User: How can a small helical binder cover a site where leucines and aromatic rings lie among charged side chains? The target is the bacterial RNA polymerase sigma-E factor.

Target: MNRSLSIPIPSQQGVVPKSGVSPEKLSNYDLILRCQAGSKPERAAFVELLKRYQSHVDRLLYHLAPDWQDRSDLSQEVWIRVYRNLQRLNDPQKFKGWLSRIITNLFYDELRKRKRVRRPLSLDNPFQTQDGEVAWDVASDDPSPDDDLATQEFYEHLREAIAELPEVFRTTIVLREIEGLAYEEIAEITGVSLGTVKSRIARARAKLQEMLQPYLAD

Starting 64-residue minibinder: SDDEEQEEAQRLIESLVEEAASGDIDSPTIAIIAELAAYRAYWHGRKISAADIRRRIDEYRRTQ

Folding the sequences together gives this model.
Amino acid sequence: MNRSLSIPIPSQQGVVPKSGVSPEKLSNYDLILRCQAGSKPERAAFVELLKRYQSHVDRLLYHLAPDWQDRSDLSQEVWIRVYRNLQRLNDPQKFKGWLSRIITNLFYDELRKRKRVRRPLSLDNPFQTQDGEVAWDVASDDPSPDDDLATQEFYEHLREAIAELPEVFRTTIVLREIEGLAYEEIAEITGVSLGTVKSRIARARAKLQEMLQPYLAD
Amino acid sequence: SDDEEQEEAQRLIESLVEEAASGDIDSPTIAIIAELAAYRAYWHGRKISAADIRRRIDEYRRTQ
Repeated sequence: MNRSLSIPIPSQQGVVPKSGVSPEKLSNYDLILRCQAGSKPERAAFVELLKRYQSHVDRLLYHLAPDWQDRSDLSQEVWIRVYRNLQRLNDPQKFKGWLSRIITNLFYDELRKRKRVRRPLSLDNPFQTQDGEVAWDVASDDPSPDDDLATQEFYEHLREAIAELPEVFRTTIVLREIEGLAYEEIAEITGVSLGTVKSRIARARAKLQEMLQPYLAD
Repeated sequence: SDDEEQEEAQRLIESLVEEAASGDIDSPTIAIIAELAAYRAYWHGRKISAADIRRRIDEYRRTQ
């Protein structure tokens, strides 16, 4: 039953972003709407958006490029692109997928630059020195004190195994299994055939099984 | 919204379960798929074990 026949004031009742509310108190949806309300994102709202999603950006960049030393510079470029393009996002509920696409596109843009500069050899390097011990805090924001230590140790081994994969297998399995992209989306992003994507995923899974087999018996 | 994100995560897990259950995928490879799906769920704040995902794969196969 409606309470009144008067013209509703949307800012009191609903979908319109709540002006005057501190950004940290807004839902993700309302925070994004507030960032979109002007010609450019309001500073306080954009800083809060960055705080909420920075760990996602860092986590995805780490899985794609664990041996790159300049991931913090890439993270900054991600946020510059978000700042410039947020007004073009039609549906705030799709923000995380939209952000992941920006991160992924930036990664492949940078990867292509590095391959042109280094002149790709016919074979990948047989060893990769992954001395970059970037202290990406996997559970820094919310380490559950009740998490099983065996589970956390296994996830550490899983992260290491993914990082040791050759780049084409690592990036493909990360997009499929970590970001949940469809095979067709991966083919579009990587510029290879659907059959190549399927083959890379199957081979990445087999390599991971082989590396992690001692831990899977439990 | 959190509800929509959780529904998306659930659909992705079920998509992976369906893929694993329907293919000629051997048992060790199914184990890796389950562990990766559990790791993805953990990344999104959901605690679902690889054993639970394997159980879902087995249940799906029984209904096919």

Reply: It has to bury nonpolar surface while leaving charges in water or beside polar partners. All structures and outcomes here come from computation, not experiment. Each mutant is made from and compared with the baseline, the best design so far, and its changes are kept only if it becomes the new baseline.

User: What happens with I to W at position 33 and R to W at position 40 of the binder?

Reply: Predicted binding is reduced. In the binder's second helix, I33 rests against target R205, and R40 hydrogen-bonds to the backbone of target I178. The mutant cannot be placed reliably, perhaps because the rings are too bulky, though either change could be responsible.

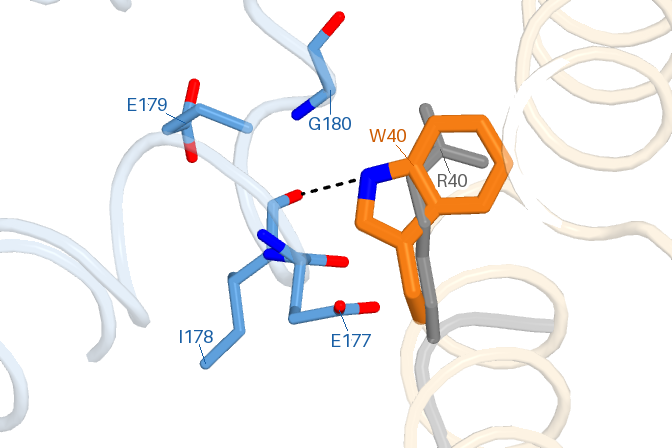
R to W at position 40 near target E177, I178, E179 and G180, with the old side chain gray, the new one orange and target residues blue. The close-ups each come from a single predicted structure, whose polar contacts are dashed; the text goes by what most predictions agree on, which may be fewer bonds.

User: And D to S at position 2, E to I at position 5 and I to V at position 32?

Reply: Predicted binding is essentially unchanged. Binder positions 2 and 5 make no lasting contact. In the second helix, the smaller valine keeps target L208 and Q209 but gives up R205, L212 and L216, so some of that reach seems dispensable.

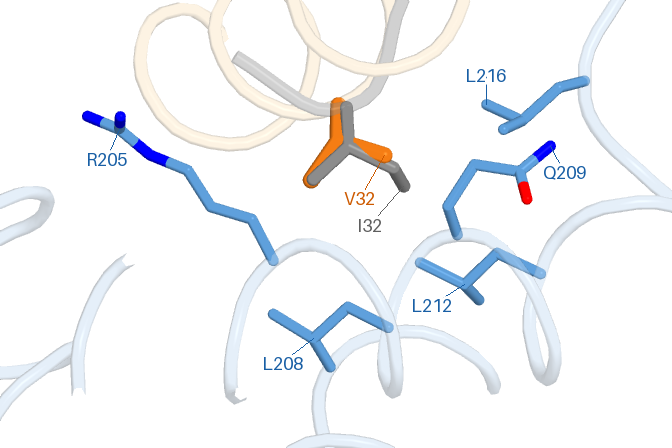
I to V at position 32, with target R205, L208, Q209, L212 and L216.

User: What about E to D at position 5, L to M at position 16 and K to R at position 47?

Reply: The modelled interface is about as good as before. Binder D5 and loop residue R47 form salt bridges with target K96 and D147, respectively, and M16 meets target E177. Losses may offset this: binder H44 lets go of target K96, and binder I32 of target L216.

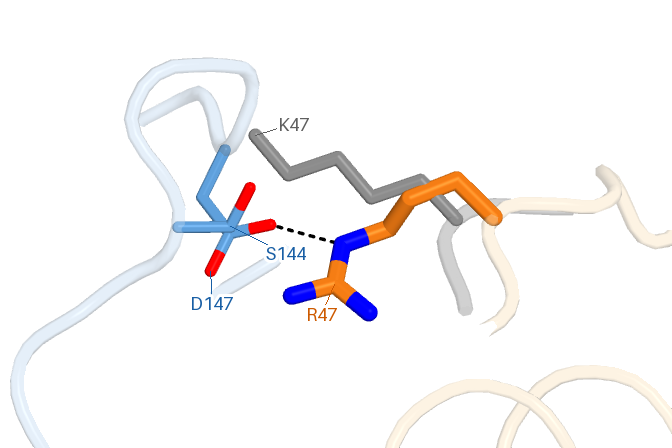
K to R at position 47, with target S144 and D147.

User: What does T to Q at position 29 do?

Reply: It gives a predicted gain and becomes the baseline. Both side chains lie against target R205 from the second helix, while binder P28 loses its contact with target Q209. Glutamine's longer reach may suit this polar patch, but the contacts do not explain the gain.

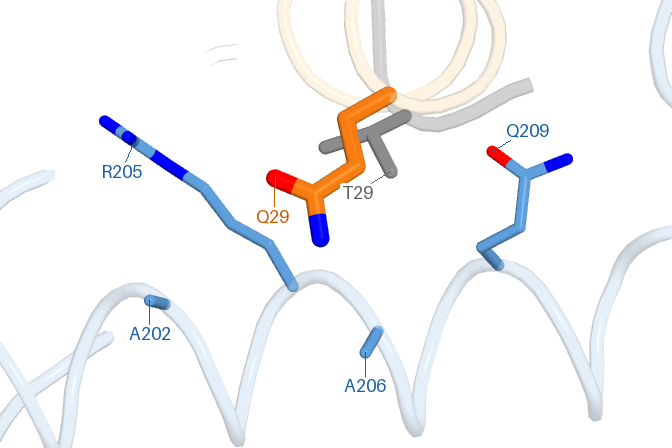
T to Q at position 29, with target A202, R205, A206 and Q209.

User: And I to T at position 32?

Reply: This is expected to hurt. Threonine keeps target L208 and Q209 but loses R205. The similarly sized valine keeps the same partners and is tolerated in the earlier mutant, which suggests that the cost lies in bringing a hydroxyl into nonpolar packing.

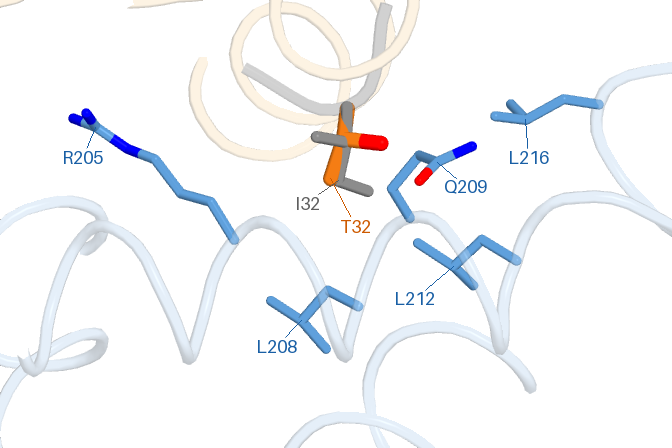
I to T at position 32, with target R205, L208 and Q209.

User: How about E to R at position 14, Q to T at position 29 and I to V at position 57?

Reply: The modelled interface deteriorates. Binder T29 only grazes target R205 and Q209, while positions 14 and 57 have no stable partner on the target. Undoing the glutamine change is the likeliest cause, given its effect alone.

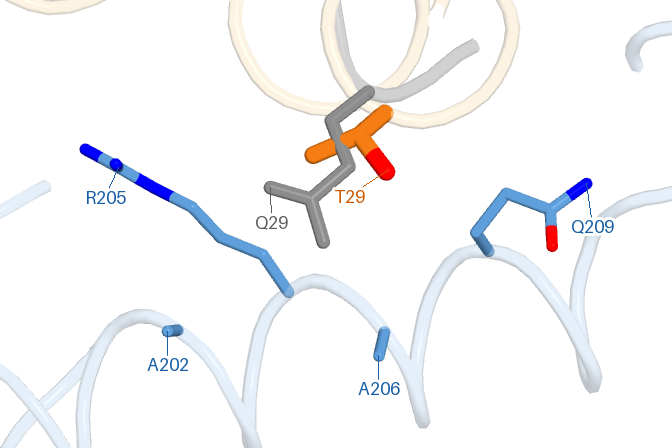
Q to T at position 29, with target R205 and Q209.

User: What follows from S to W at position 15, L to Y at position 36 and A to W at position 38?

Reply: A large predicted loss. In the baseline, binder S15 hydrogen-bonds to target R176, L36 nestles among target L158, E177 and L208, and A38 skims target Y155. Three added rings may overcrowd this face, and no dependable binding arrangement emerges.

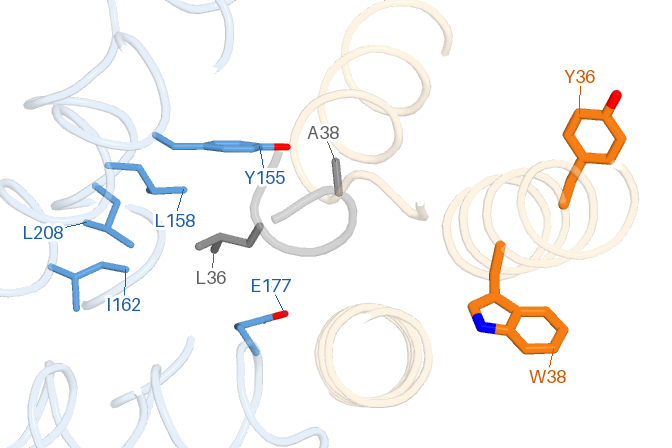
L to Y at position 36 and A to W at position 38, laid onto the earlier design's pose near target Y155, L158, E177 and L208.

User: And E to F at position 35, L to K at position 36 and R to Y at position 40?

Reply: Predicted binding falls sharply, and the mutant's placement is uncertain. Baseline E35 lies against target F154 and L216, and R40 against target E177 and I178. Burying lysine's charge beside the target leucines could be costly, but that change is not isolated.

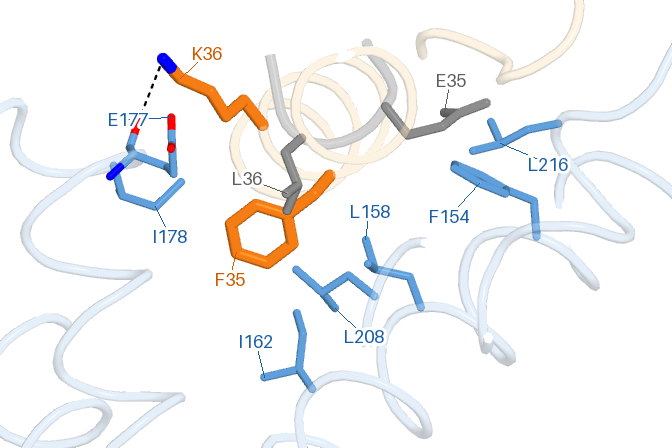
E to F at position 35 and L to K at position 36, with target F154, L158, E177, L208 and L216.

User: What of E to Y at position 19, I to V at position 33 and L to V at position 36?

Reply: These are expected to hurt badly. Binder E19, in the first helix, forms salt bridges with target R176 and R205, which tyrosine cannot do. The valines also shorten two packing side chains. With no trustworthy model of the complex, these possible causes remain tangled.

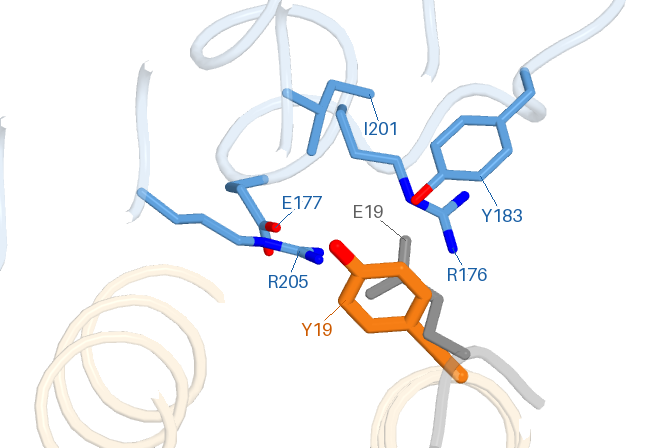
E to Y at position 19, laid onto the earlier design's pose near target R176, Y183 and R205.

User: How do I to L at position 33, K to D at position 47 and R to M at position 54 fare?

Reply: They bring a predicted loss. Binder L33 still meets target R205, but M54, in the third helix, loses arginine's hydrogen bond to the backbone of target A217. Binder K47 brushes target D146, which aspartate might repel. Any of the three could contribute.

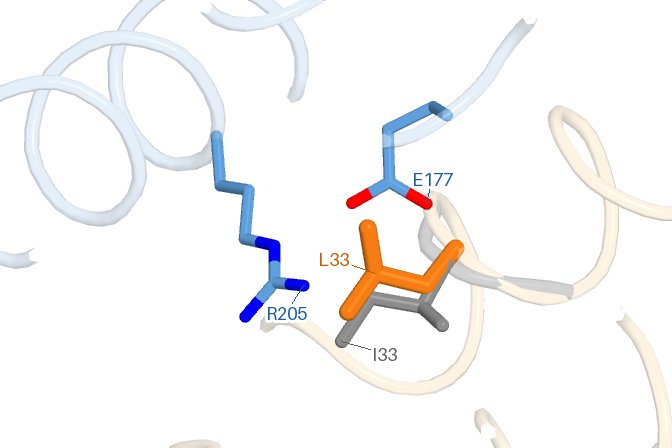
I to L at position 33, with target E177 and R205.

User: What about Q to W at position 29, I to H at position 32 and W to M at position 43?

Reply: The modelled interface deteriorates severely, leaving no convincing fit. In the baseline, binder Q29 and I32 cover the patch around target R205, while W43, at the other end of the same helix, lies against target R59 and V138. The changes may loosen both ends at once, though their shares cannot be separated.

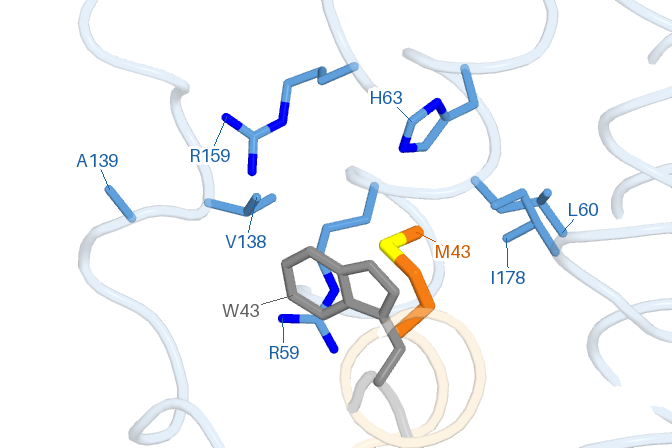
W to M at position 43, with target R59, L60, H63 and V138.

User: And E to A at position 35 alone?

Reply: Predicted binding holds roughly level. Alanine keeps target F154 but loses L216, and the binder shifts. Its Q29 gains hydrogen bonds to target Q209 and the R205 backbone, while its E19 parts from target R176 and Y183, possibly an even trade. The baseline keeps E35.

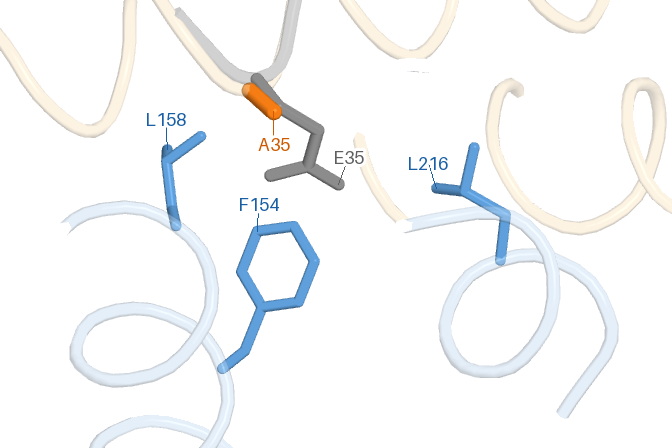
E to A at position 35, with target F154, L158 and L216.

User: What comes of Q to S at position 6, Y to L at position 42 and D to L at position 52?

Reply: The modelled interface improves, and all three changes enter the baseline. Only position 42, in the second helix, touches the target consistently: leucine gives up a hydrogen bond to target Q152, keeps Y155 and adds P143. Binder P28, R40 and W43 gain contacts with target Q209, G180 and H56, respectively, while binder Y39 and H44 lose contacts with target H63 and K96. A smaller nonpolar side chain may let the helix settle better, but the other changes could matter too.

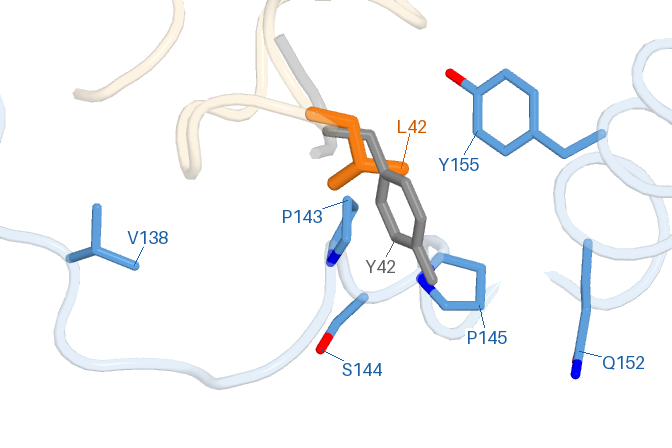
Y to L at position 42, with target P143, Q152 and Y155.

User: And A to I at position 31 with H to R at position 44?

Reply: Predicted binding stays about the same, so the baseline stands. Binder I31 presses against target L216, which alanine hardly reaches. Binder R44 keeps histidine's hydrogen bond to the backbone of target I178 and adds one to that of E179. Binder W43 loses its own bond to target E179, which may cancel some of the benefit.

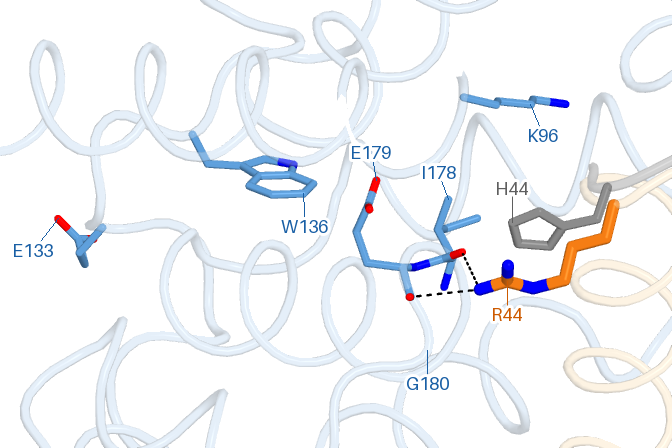
H to R at position 44, with target I178, E179 and G180.

User: How about K to H at position 47, I to P at position 48 and R to E at position 56?

Reply: These are expected to help, and the mutant becomes the baseline. The two loop positions have no lasting target partner, but E56 gives the third helix a salt bridge to target R176, despite the like charge of target E177 nearby. The binder shifts: its V17 reaches target L216 and its P28 meets target Q209 and Q213, while its E19 loses its bonds to target R176, Y183 and R205. The new charge pair, a loop reshaped by proline, or both could account for the gain.

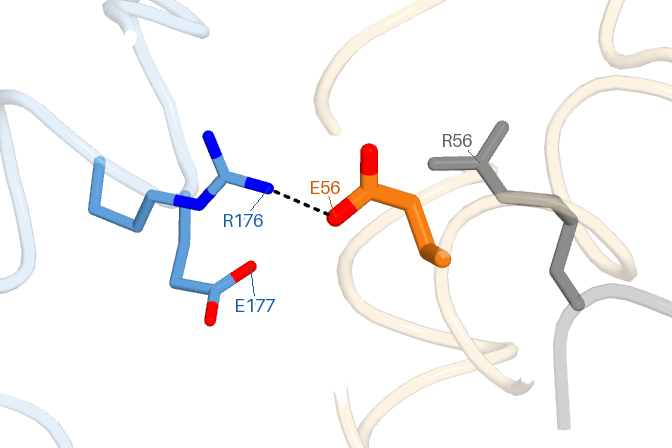
R to E at position 56, with the old binder laid onto the new pose near target R176 and E177.

User: What do Q to E at position 29 and L to W at position 36 do?

Reply: Predicted binding is greatly reduced, and the mutant finds no reliable position. Binder Q29 hydrogen-bonds to target Q209 and the R205 backbone in this baseline, and glutamate lacks its donor group. Tryptophan may be too large for leucine's place against target L158 and E177. Either could be the cause.

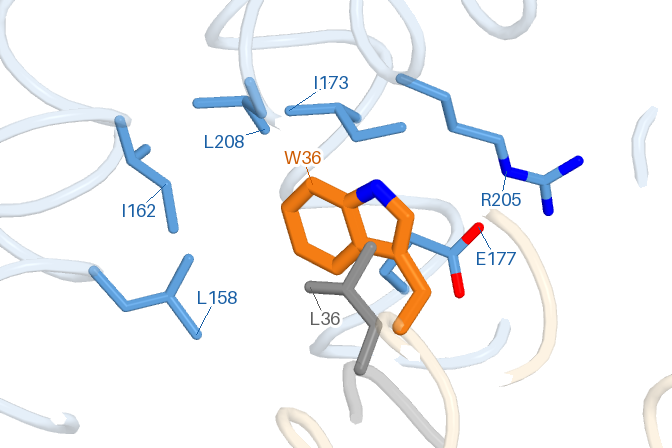
L to W at position 36, with target L158, I162, E177 and L208.

User: And E to L at position 14 with I to G at position 25?

Reply: The pair yields a predicted gain and joins the baseline. Position 14, in the first helix, makes no stable target contact either way, and glycine in the following loop removes only a faint touch on target Q209. The contacts do not explain this result; an effect on the binder's own fold is possible.

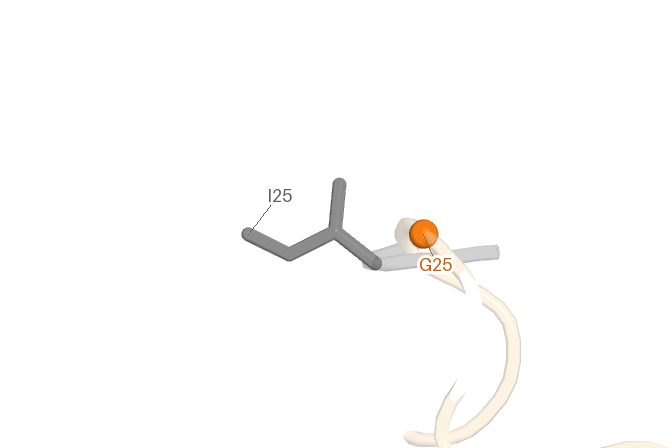
I to G at position 25, with no target residue close enough to be drawn.

User: Which design comes out best overall?

Reply: This last baseline, with a large predicted gain over the start. It carries the new residues S6, L14, G25, Q29, L42, H47, P48, L52 and E56.

Final design: SDDEESEEAQRLILSLVEEAASGDGDSPQIAIIAELAAYRALWHGRHPSAALIRREIDEYRRTQ

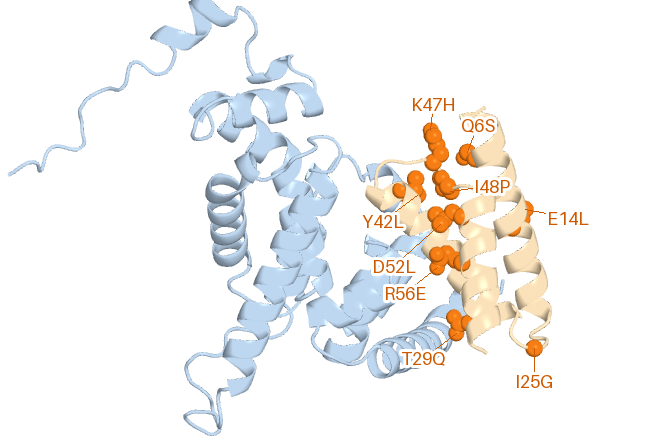
The whole final complex, with the target pale blue, the binder pale orange and the side chains that differ from the start as orange spheres.

User: So what does this target want from a binder?

Reply: The predictions favor one helix with a nonpolar face and polar edges. Binder I32 covers target L212 and L216, L36 meets target L158, and L42 lies on target L149 and Y155. The binder's aromatic Y39 spans target Y155, L158 and I178, and its W43 covers target H56, R59, L60 and H63, though neither ring is tested alone.

At the edges, the models favor glutamine over threonine at position 29, beside target R205 and Q209. Binder R40 and H44 supply hydrogen bonds to the target backbone from R176 to E179, and an acidic side chain, finally E56, pairs with target R176.

The predictions argue against polar residues at position 32 and against adding several bulky rings to the binding face. They also favor keeping leucine at 36: every mutant replacing it shows a large predicted loss, although each carries other changes too.